# Shaping a minibinder against peanut Bowman-Birk inhibitor A-II

A small protein braced by disulfides offers a binder little surface to bury. At this site on the Bowman-Birk type proteinase inhibitor A-II from Arachis, an exposed strand runs between loops rich in polar and charged groups. Any partner has to pay for the water it displaces from them.

The target sequence is: EASSSSDDNVCCNGCLCDRRAPPYFECVCVDTFDHCPASCNSCVCTRSNPPQCRCTDKTQGRCPVTECRS

The starting design, a 92-residue minibinder, is: DHIVPVEIFADGELAYTVSLNVKSNSDIPRVIRQIIQAIRYVLKELGGVKRLTLIARARRHPRLRRRLRESYERFRRVARSYGVKEFELIVQ

Predicted starting complex, target first:
Amino acid sequence: EASSSSDDNVCCNGCLCDRRAPPYFECVCVDTFDHCPASCNSCVCTRSNPPQCRCTDKTQGRCPVTECRS
Amino acid sequence: DHIVPVEIFADGELAYTVSLNVKSNSDIPRVIRQIIQAIRYVLKELGGVKRLTLIARARRHPRLRRRLRESYERFRRVARSYGVKEFELIVQ
Repeated sequence: EASSSSDDNVCCNGCLCDRRAPPYFECVCVDTFDHCPASCNSCVCTRSNPPQCRCTDKTQGRCPVTECRS
Repeated sequence: DHIVPVEIFADGELAYTVSLNVKSNSDIPRVIRQIIQAIRYVLKELGGVKRLTLIARARRHPRLRRRLRESYERFRRVARSYGVKEFELIVQ
């Protein structure tokens, strides 16, 4: 089935933003995961087991900083 | 819920800020790793950076301040691998 879990939100404890004037500044989440989050459109993973994945989506505005599970 | 901003200056100009969620001392190893990833990202995006300065505003986090200072050479090695000639870390 191609149906996916769409509830897998990006957990973001580190948000890297450029210094352009609002609203044009862009941010990226620098957190790593063992999979690509479902909400992430651009993702880079290592070829290790487990993989080390980063979401490379650039968003206008700050990343929502959400509490990650420990 | 504490946000620690780290300002990243490239060749004397403020170019990026990474905002790091630091709730406890147990977050410190993750924070160091995320700063390294931010350095790599910035240097890949800008290219050709010769001087890199980080200003970490961690006044309320004494253990993080110490660990940042202890990690200076690690950050410097990463920056130099991208061609940076002059690396500075300021911990406030």

The binder lays its second strand along the target's strand, with its first helix alongside. Every structure and outcome here is a computed estimate, presumably a sensible one, and none is a measurement. Each variant is built on the running best, initially the starting design, and compared with it. Mutations are always in the binder.

## 1. Leu14Gly + Glu45Asn

This pair is predicted to impair binding severely. Binder Leu14 originally rests against target Arg19, and Glu45 forms a salt bridge to target Lys58. The variant has no reliable placement on the target, and either the lost side chain or the lost charge could be responsible.

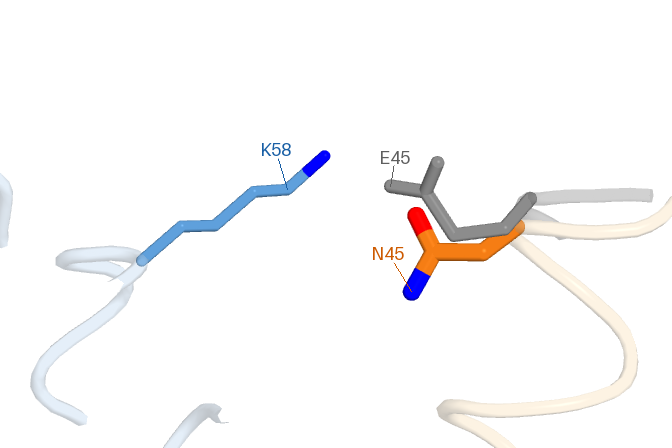
Glu45Asn is overlaid on the earlier pose near target Lys58, with the old side chain gray, the new one orange and target residues blue. Here and below, any dashes link polar atoms that lie close in one sampled model; the description keeps to bonds found in a majority of the models.

## 2. Gln34Glu

Gln34Glu scores far below the starting design. The helix glutamine lies against target Val30 and hydrogen-bonds to target Asp31. Glutamate keeps the shape but replaces a hydrogen-bond donor with a negative charge beside another carboxylate, which plausibly explains why the binding mode becomes uncertain.

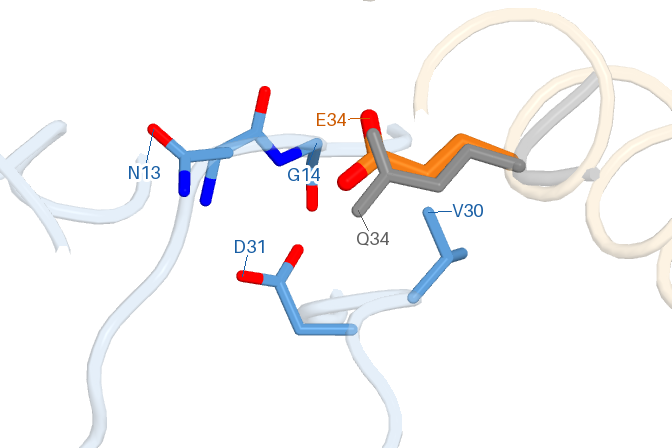
Gln34Glu is superimposed on the earlier pose beside target Val30 and Asp31.

## 3. Tyr16Asp + Thr17Trp

A large predicted loss follows these mutations. Binder Tyr16 covers target Leu16, Cys17 and Asp18, while binder Thr17 pairs its backbone with target Cys17. No convincing complex remains. Aspartate may repel target Asp18, and tryptophan may crowd the paired strands.

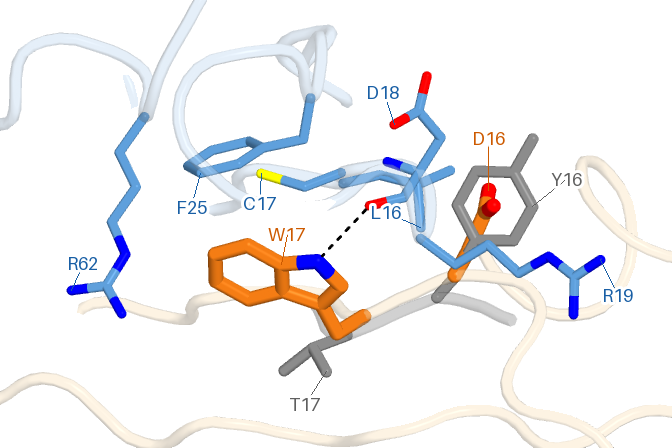
Tyr16Asp and Thr17Trp appear with target Leu16 through Arg19, Phe25 and Arg62.

## 4. Val18Leu + Gln34Arg

The combination is predicted to be very damaging. Beforehand, binder Val18 touches target Leu16 and binder Gln34 meets target Val30 and Asp31; afterwards, the pose is too uncertain to read. Arginine could in principle pair with that aspartate, but may be too long for the space.

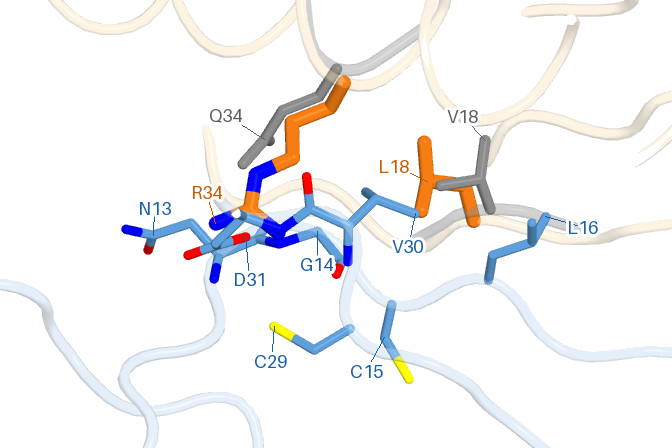
Val18Leu and Gln34Arg are laid onto the earlier pose near target Leu16, Val30 and Asp31.

## 5. Val18Leu

Alone, Val18Leu is predicted to improve binding. This strand residue keeps its contact with target Leu16 and now reaches target Gly14, probably filling room left by glycine's lack of a side chain. The result points to Gln34Arg as the liability in variant 4. Leu18 is carried forward.

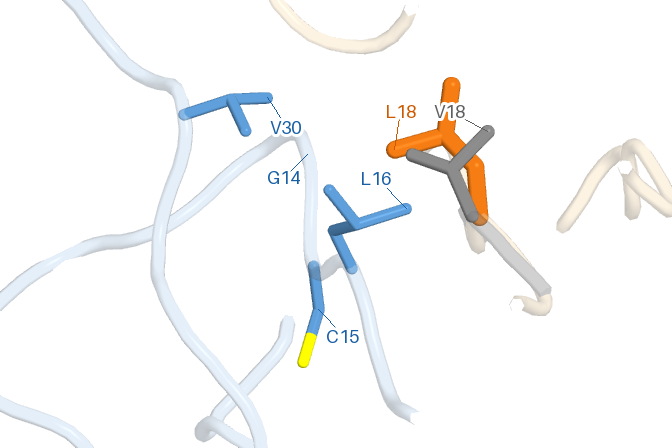
Val18Leu is shown with target Gly14, Cys15, Leu16 and Val30.

## 6. Ala15Thr + Gln34Asn

This variant scores far below the new running best. Binder Ala15 had a backbone hydrogen bond to target Arg19, and Gln34 engaged target Val30 and Asp31. The shorter asparagine may not reach them, though without a dependable pose or separate mutations, threonine remains a suspect too.

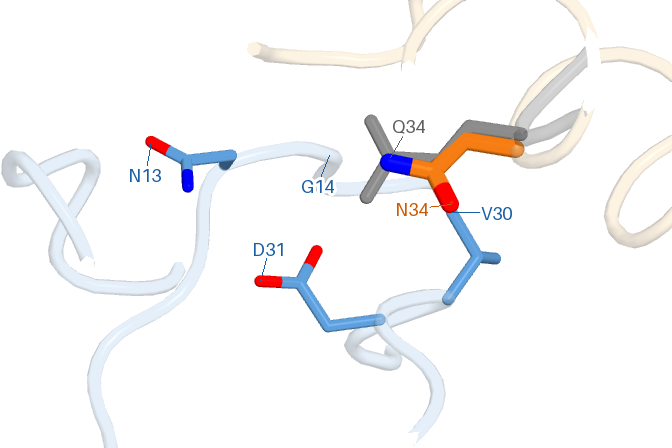
Gln34Asn is overlaid on the earlier pose next to target Val30 and Asp31.

## 7. Leu18Met + Gln37Ile

Together these give a predicted gain. On the helix, Gln37 only skims target Val30, Thr32 and Arg54, whereas isoleucine settles against Val30, a natural nonpolar match. Met18 trades leucine's contacts with target Gly14 and Leu16 for a light touch on target Cys15, Leu16 and Val30.

Elsewhere, binder Ala15 now meets target Arg20, and binder Thr17 both touches and hydrogen-bonds to target Arg19. The contacts suggest a role for isoleucine without isolating it. Both mutations join the running best.

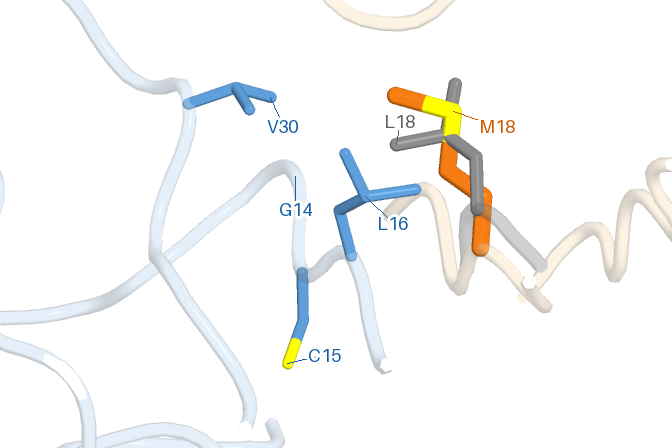
Leu18Met is drawn among target Gly14, Cys15, Leu16 and Val30.

## 8. Tyr16His + Arg30Asn

These mutations are predicted to impair binding greatly. Histidine still covers target Leu16, Cys17 and Asp18, but Asn30 loses the helix arginine's contact with target Asn13. Binder Asn21 gains a hydrogen bond to that asparagine, yet binder Ala15 lets go of target Arg19 and Arg20, and binder Thr17 loses its hydrogen bond to Arg19. One end of the strand pairing seems to loosen.

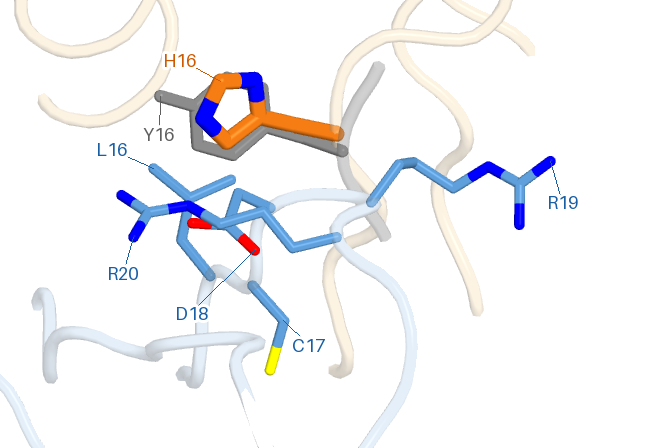
Tyr16His appears beside target Leu16 through Arg20.

## 9. Ile8Arg + Leu20Met

The predicted loss here is large. Ile8, on the binder's first strand, only grazes target Leu16, as Leu20 does target Asn13 and Gly14. Such faint contacts do not explain why the variant lacks a credible pose; disturbed packing within the binder is one possibility.

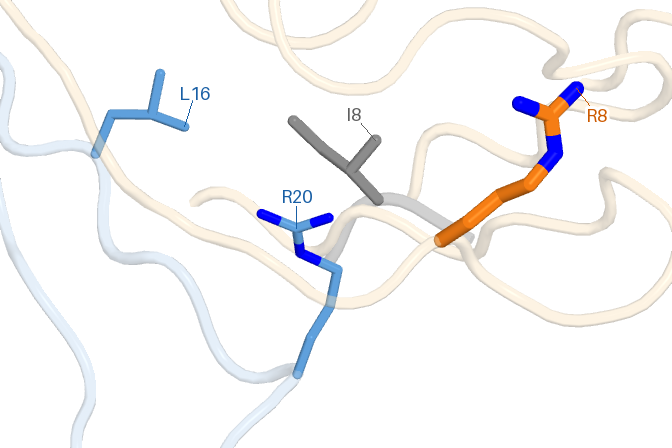
Ile8Arg is superimposed on the earlier pose with target Leu16 and Arg20.

## 10. Thr17Leu + Asn21Ser

This pair scores far below the running best. Binder Thr17 hydrogen-bonds to target Cys17 and Arg19, and binder Asn21 holds target Asn13 through backbone and side chain. Leucine has no hydroxyl and serine has less reach, so polar contacts may suffer at both places, but the variant cannot be placed reliably.

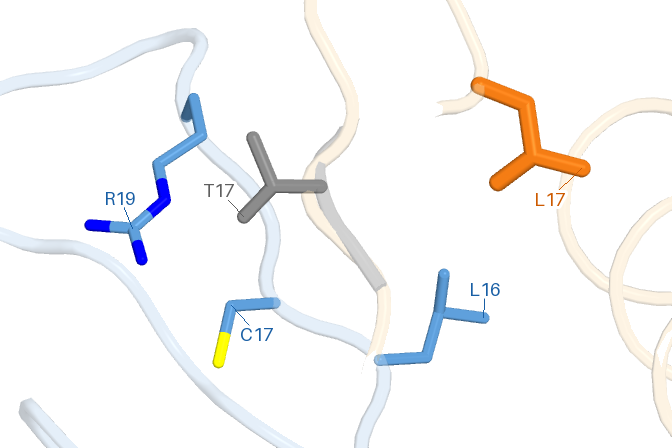
Thr17Leu is laid onto the earlier pose beside target Leu16, Cys17 and Arg19.

## 11. Ile3Gly + Ile37Glu

The two are predicted to be highly damaging. On the first strand, Ile3's slight contact with target Glu67 disappears with glycine. Glu37 merely brushes target Val30 and Arg54, so the nearby positive charge apparently does not repay the lost nonpolar contact. Glycine may also destabilize its strand.

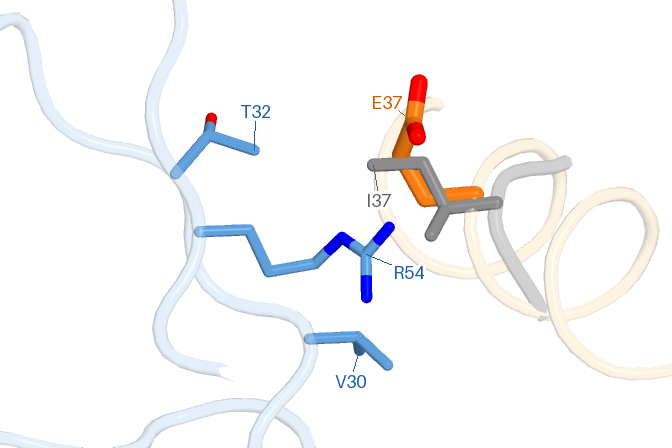
Ile37Glu is shown with target Val30, Thr32 and Arg54.

## 12. Thr17Leu + Ser19Val

This variant is predicted to impair binding sharply. Binder Thr17 and Ser19 pair with the backbones of target Cys17 and Cys15, respectively. Such bonds need no particular side chain, yet no clear binding mode survives. As in variant 10, losing threonine's hydrogen bond to target Arg19 may matter, although neither variant isolates it.

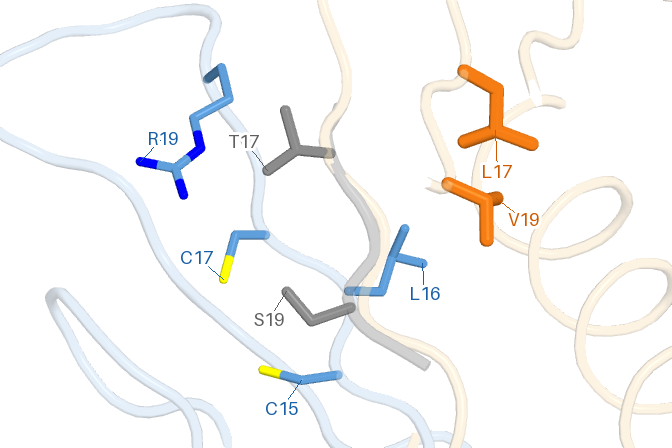
Thr17Leu and Ser19Val are overlaid on the earlier pose along target Cys15, Leu16, Cys17 and Arg19.

## 13. Leu20Ala

Leu20Ala scores below the running best. Both side chains make only glancing contact with target Asn13 and Gly14. Binder Arg30 gains a hydrogen bond to the target Asn13 backbone, but binder Ala15 loses target Arg20 and binder Thr17 loses target Arg19. Leucine may therefore act indirectly, by helping to position the strand.

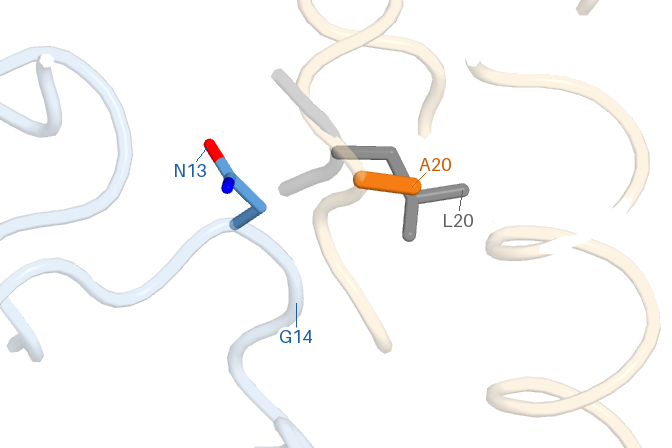
Leu20Ala appears next to target Asn13 and Gly14.

## 14. Met18Phe + Tyr41Ile

This combination is predicted to be advantageous. Where methionine touched lightly, the phenyl ring spreads across target Gly14, Cys15, Leu16 and Val30. On the helix, Ile41 keeps tyrosine's contact with target Leu16 and exchanges target Val28 for Arg54. Better coverage of this largely nonpolar patch is a reasonable explanation, with the credit undivided. Both are carried forward.

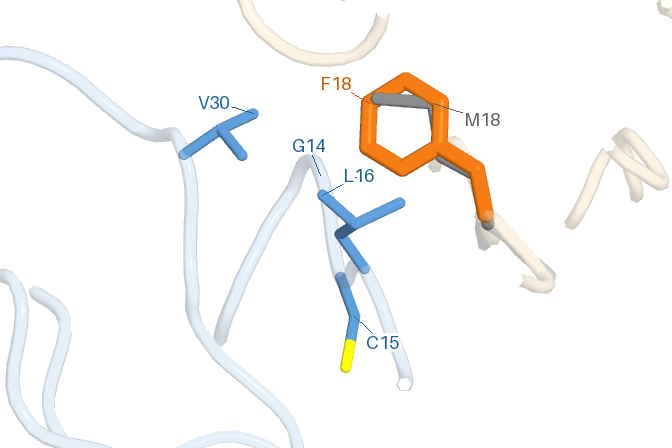
Met18Phe is drawn with target Gly14, Cys15, Leu16 and Val30.

## 15. Arg30Thr + Ile41Tyr

The result is a predicted loss. The restored tyrosine touches target Leu16 and Val28, giving up Arg54, while Thr30 does not maintain arginine's contact with target Asn13. Variant 8 also lost that contact, but in each case a second mutation clouds the interpretation.

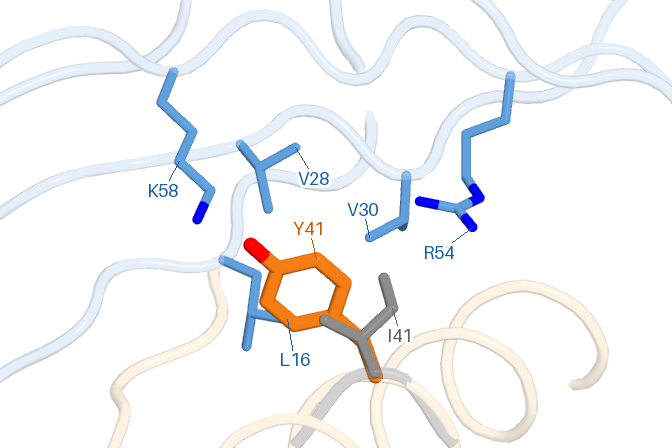
Ile41Tyr is shown among target Leu16, Val28, Val30, Arg54 and Lys58.

## 16. Phe18Leu + Ser19Thr

These mutations are predicted to be tolerated, scoring about level with the running best. Leucine retains only target Leu16 from the ring's footprint, and threonine preserves serine's backbone bond to target Cys15. Either the ring's extra contacts add little or threonine compensates. Neither mutation is kept.

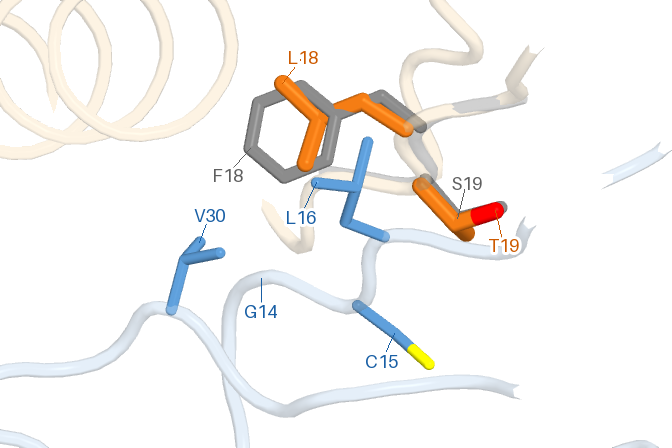
Phe18Leu and Ser19Thr appear with target Gly14, Cys15, Leu16 and Val30.

## 17. Phe18Asn + Lys23Ile

This variant scores far below the running best. Binder Lys23, in a loop, hardly reaches target Ser70, whereas Phe18 covers the patch around target Leu16 and Val30. A polar amide on that patch seems the likelier cause, though there is no trustworthy pose and the loop mutation may contribute.

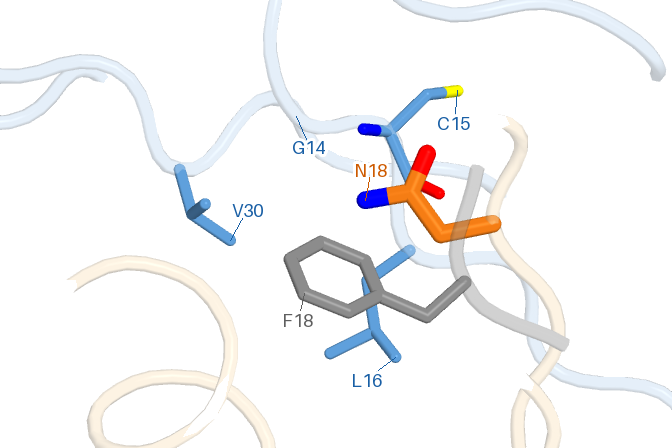
Phe18Asn is superimposed on the earlier pose near target Gly14, Cys15, Leu16 and Val30.

## 18. Phe18Leu + Glu45Asp

Predicted binding is essentially unchanged. Leucine again narrows the ring's contacts to target Leu16. Binder Glu45 sits at the fringe of target Arg20 and Lys58; aspartate forms a salt bridge to Arg20 but also approaches target Asp18, so attraction and repulsion may cancel. The running best stands.

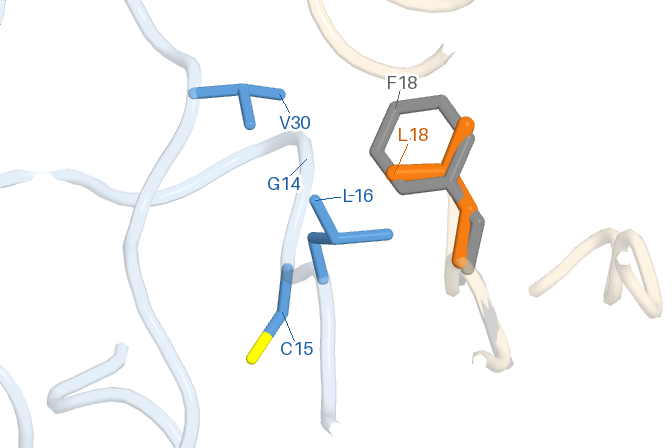
Phe18Leu is drawn beside target Gly14, Cys15, Leu16 and Val30.

## 19. Tyr16Asp

On its own, Tyr16Asp is predicted to be severely damaging. The ring lying across target Leu16, Cys17 and Asp18 is gone, and the complex is no longer well defined. Lost surface and repulsion from Asp18 are plausible causes. This mutation could account for variant 3, although that does not clear Thr17Trp.

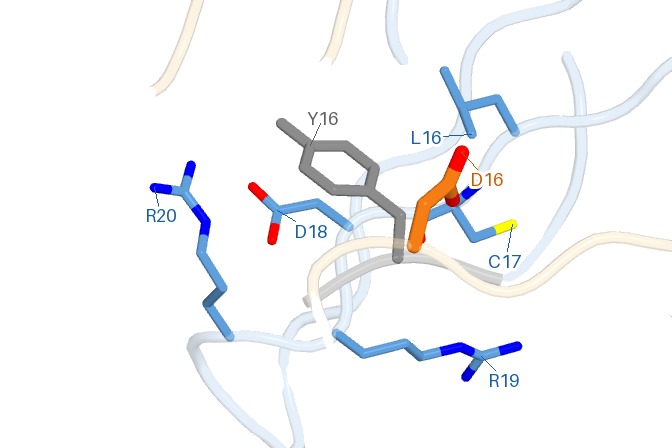
Tyr16Asp is laid onto the earlier pose alongside target Leu16 through Arg20.

## The overall best and what this target wants

Variant 14 is the overall best. It carries Val18Phe + Gln37Ile + Tyr41Ile relative to the starting design, scores far above it, and has a confidently predicted interface.

Its sequence is: DHIVPVEIFADGELAYTFSLNVKSNSDIPRVIRQIIIAIRIVLKELGGVKRLTLIARARRHPRLRRRLRESYERFRRVARSYGVKEFELIVQ

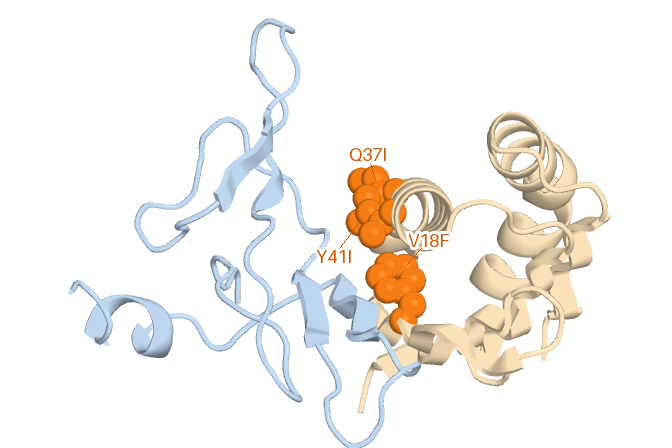
The whole final complex shows the target in pale blue and the binder in pale orange, with side chains that differ from the start as orange spheres.

The predictions favor a binder that pairs with the target's exposed backbone: binder Ala15, Thr17, Ser19 and Asn21 bond to target Arg19, Cys17, Cys15 and Asn13, respectively. Small or polar side chains appear to suit this row, although the evidence comes from paired mutations.

They also favor nonpolar cover around target Leu16 and Val30, supplied by binder Tyr16 and Phe18 on the strand and Ile37, Ala38, Ile41 and Val42 on the helix. Position 18 suits a hydrophobic residue larger than valine, with no clear need for an aromatic ring. At the rim, binder Gln34 offers a neutral amide that reaches target Asp31. Binder Leu20 is worth keeping despite its slight contact, and so perhaps is Arg30.

The clearest things to avoid, by these predictions, are acidic residues at binder positions 16 and 34, each of which faces a target aspartate. Less certainly, they disfavor polar or charged residues at 8, 18 and 37, bulky nonpolar ones at 17, and a longer or shorter side chain at 34.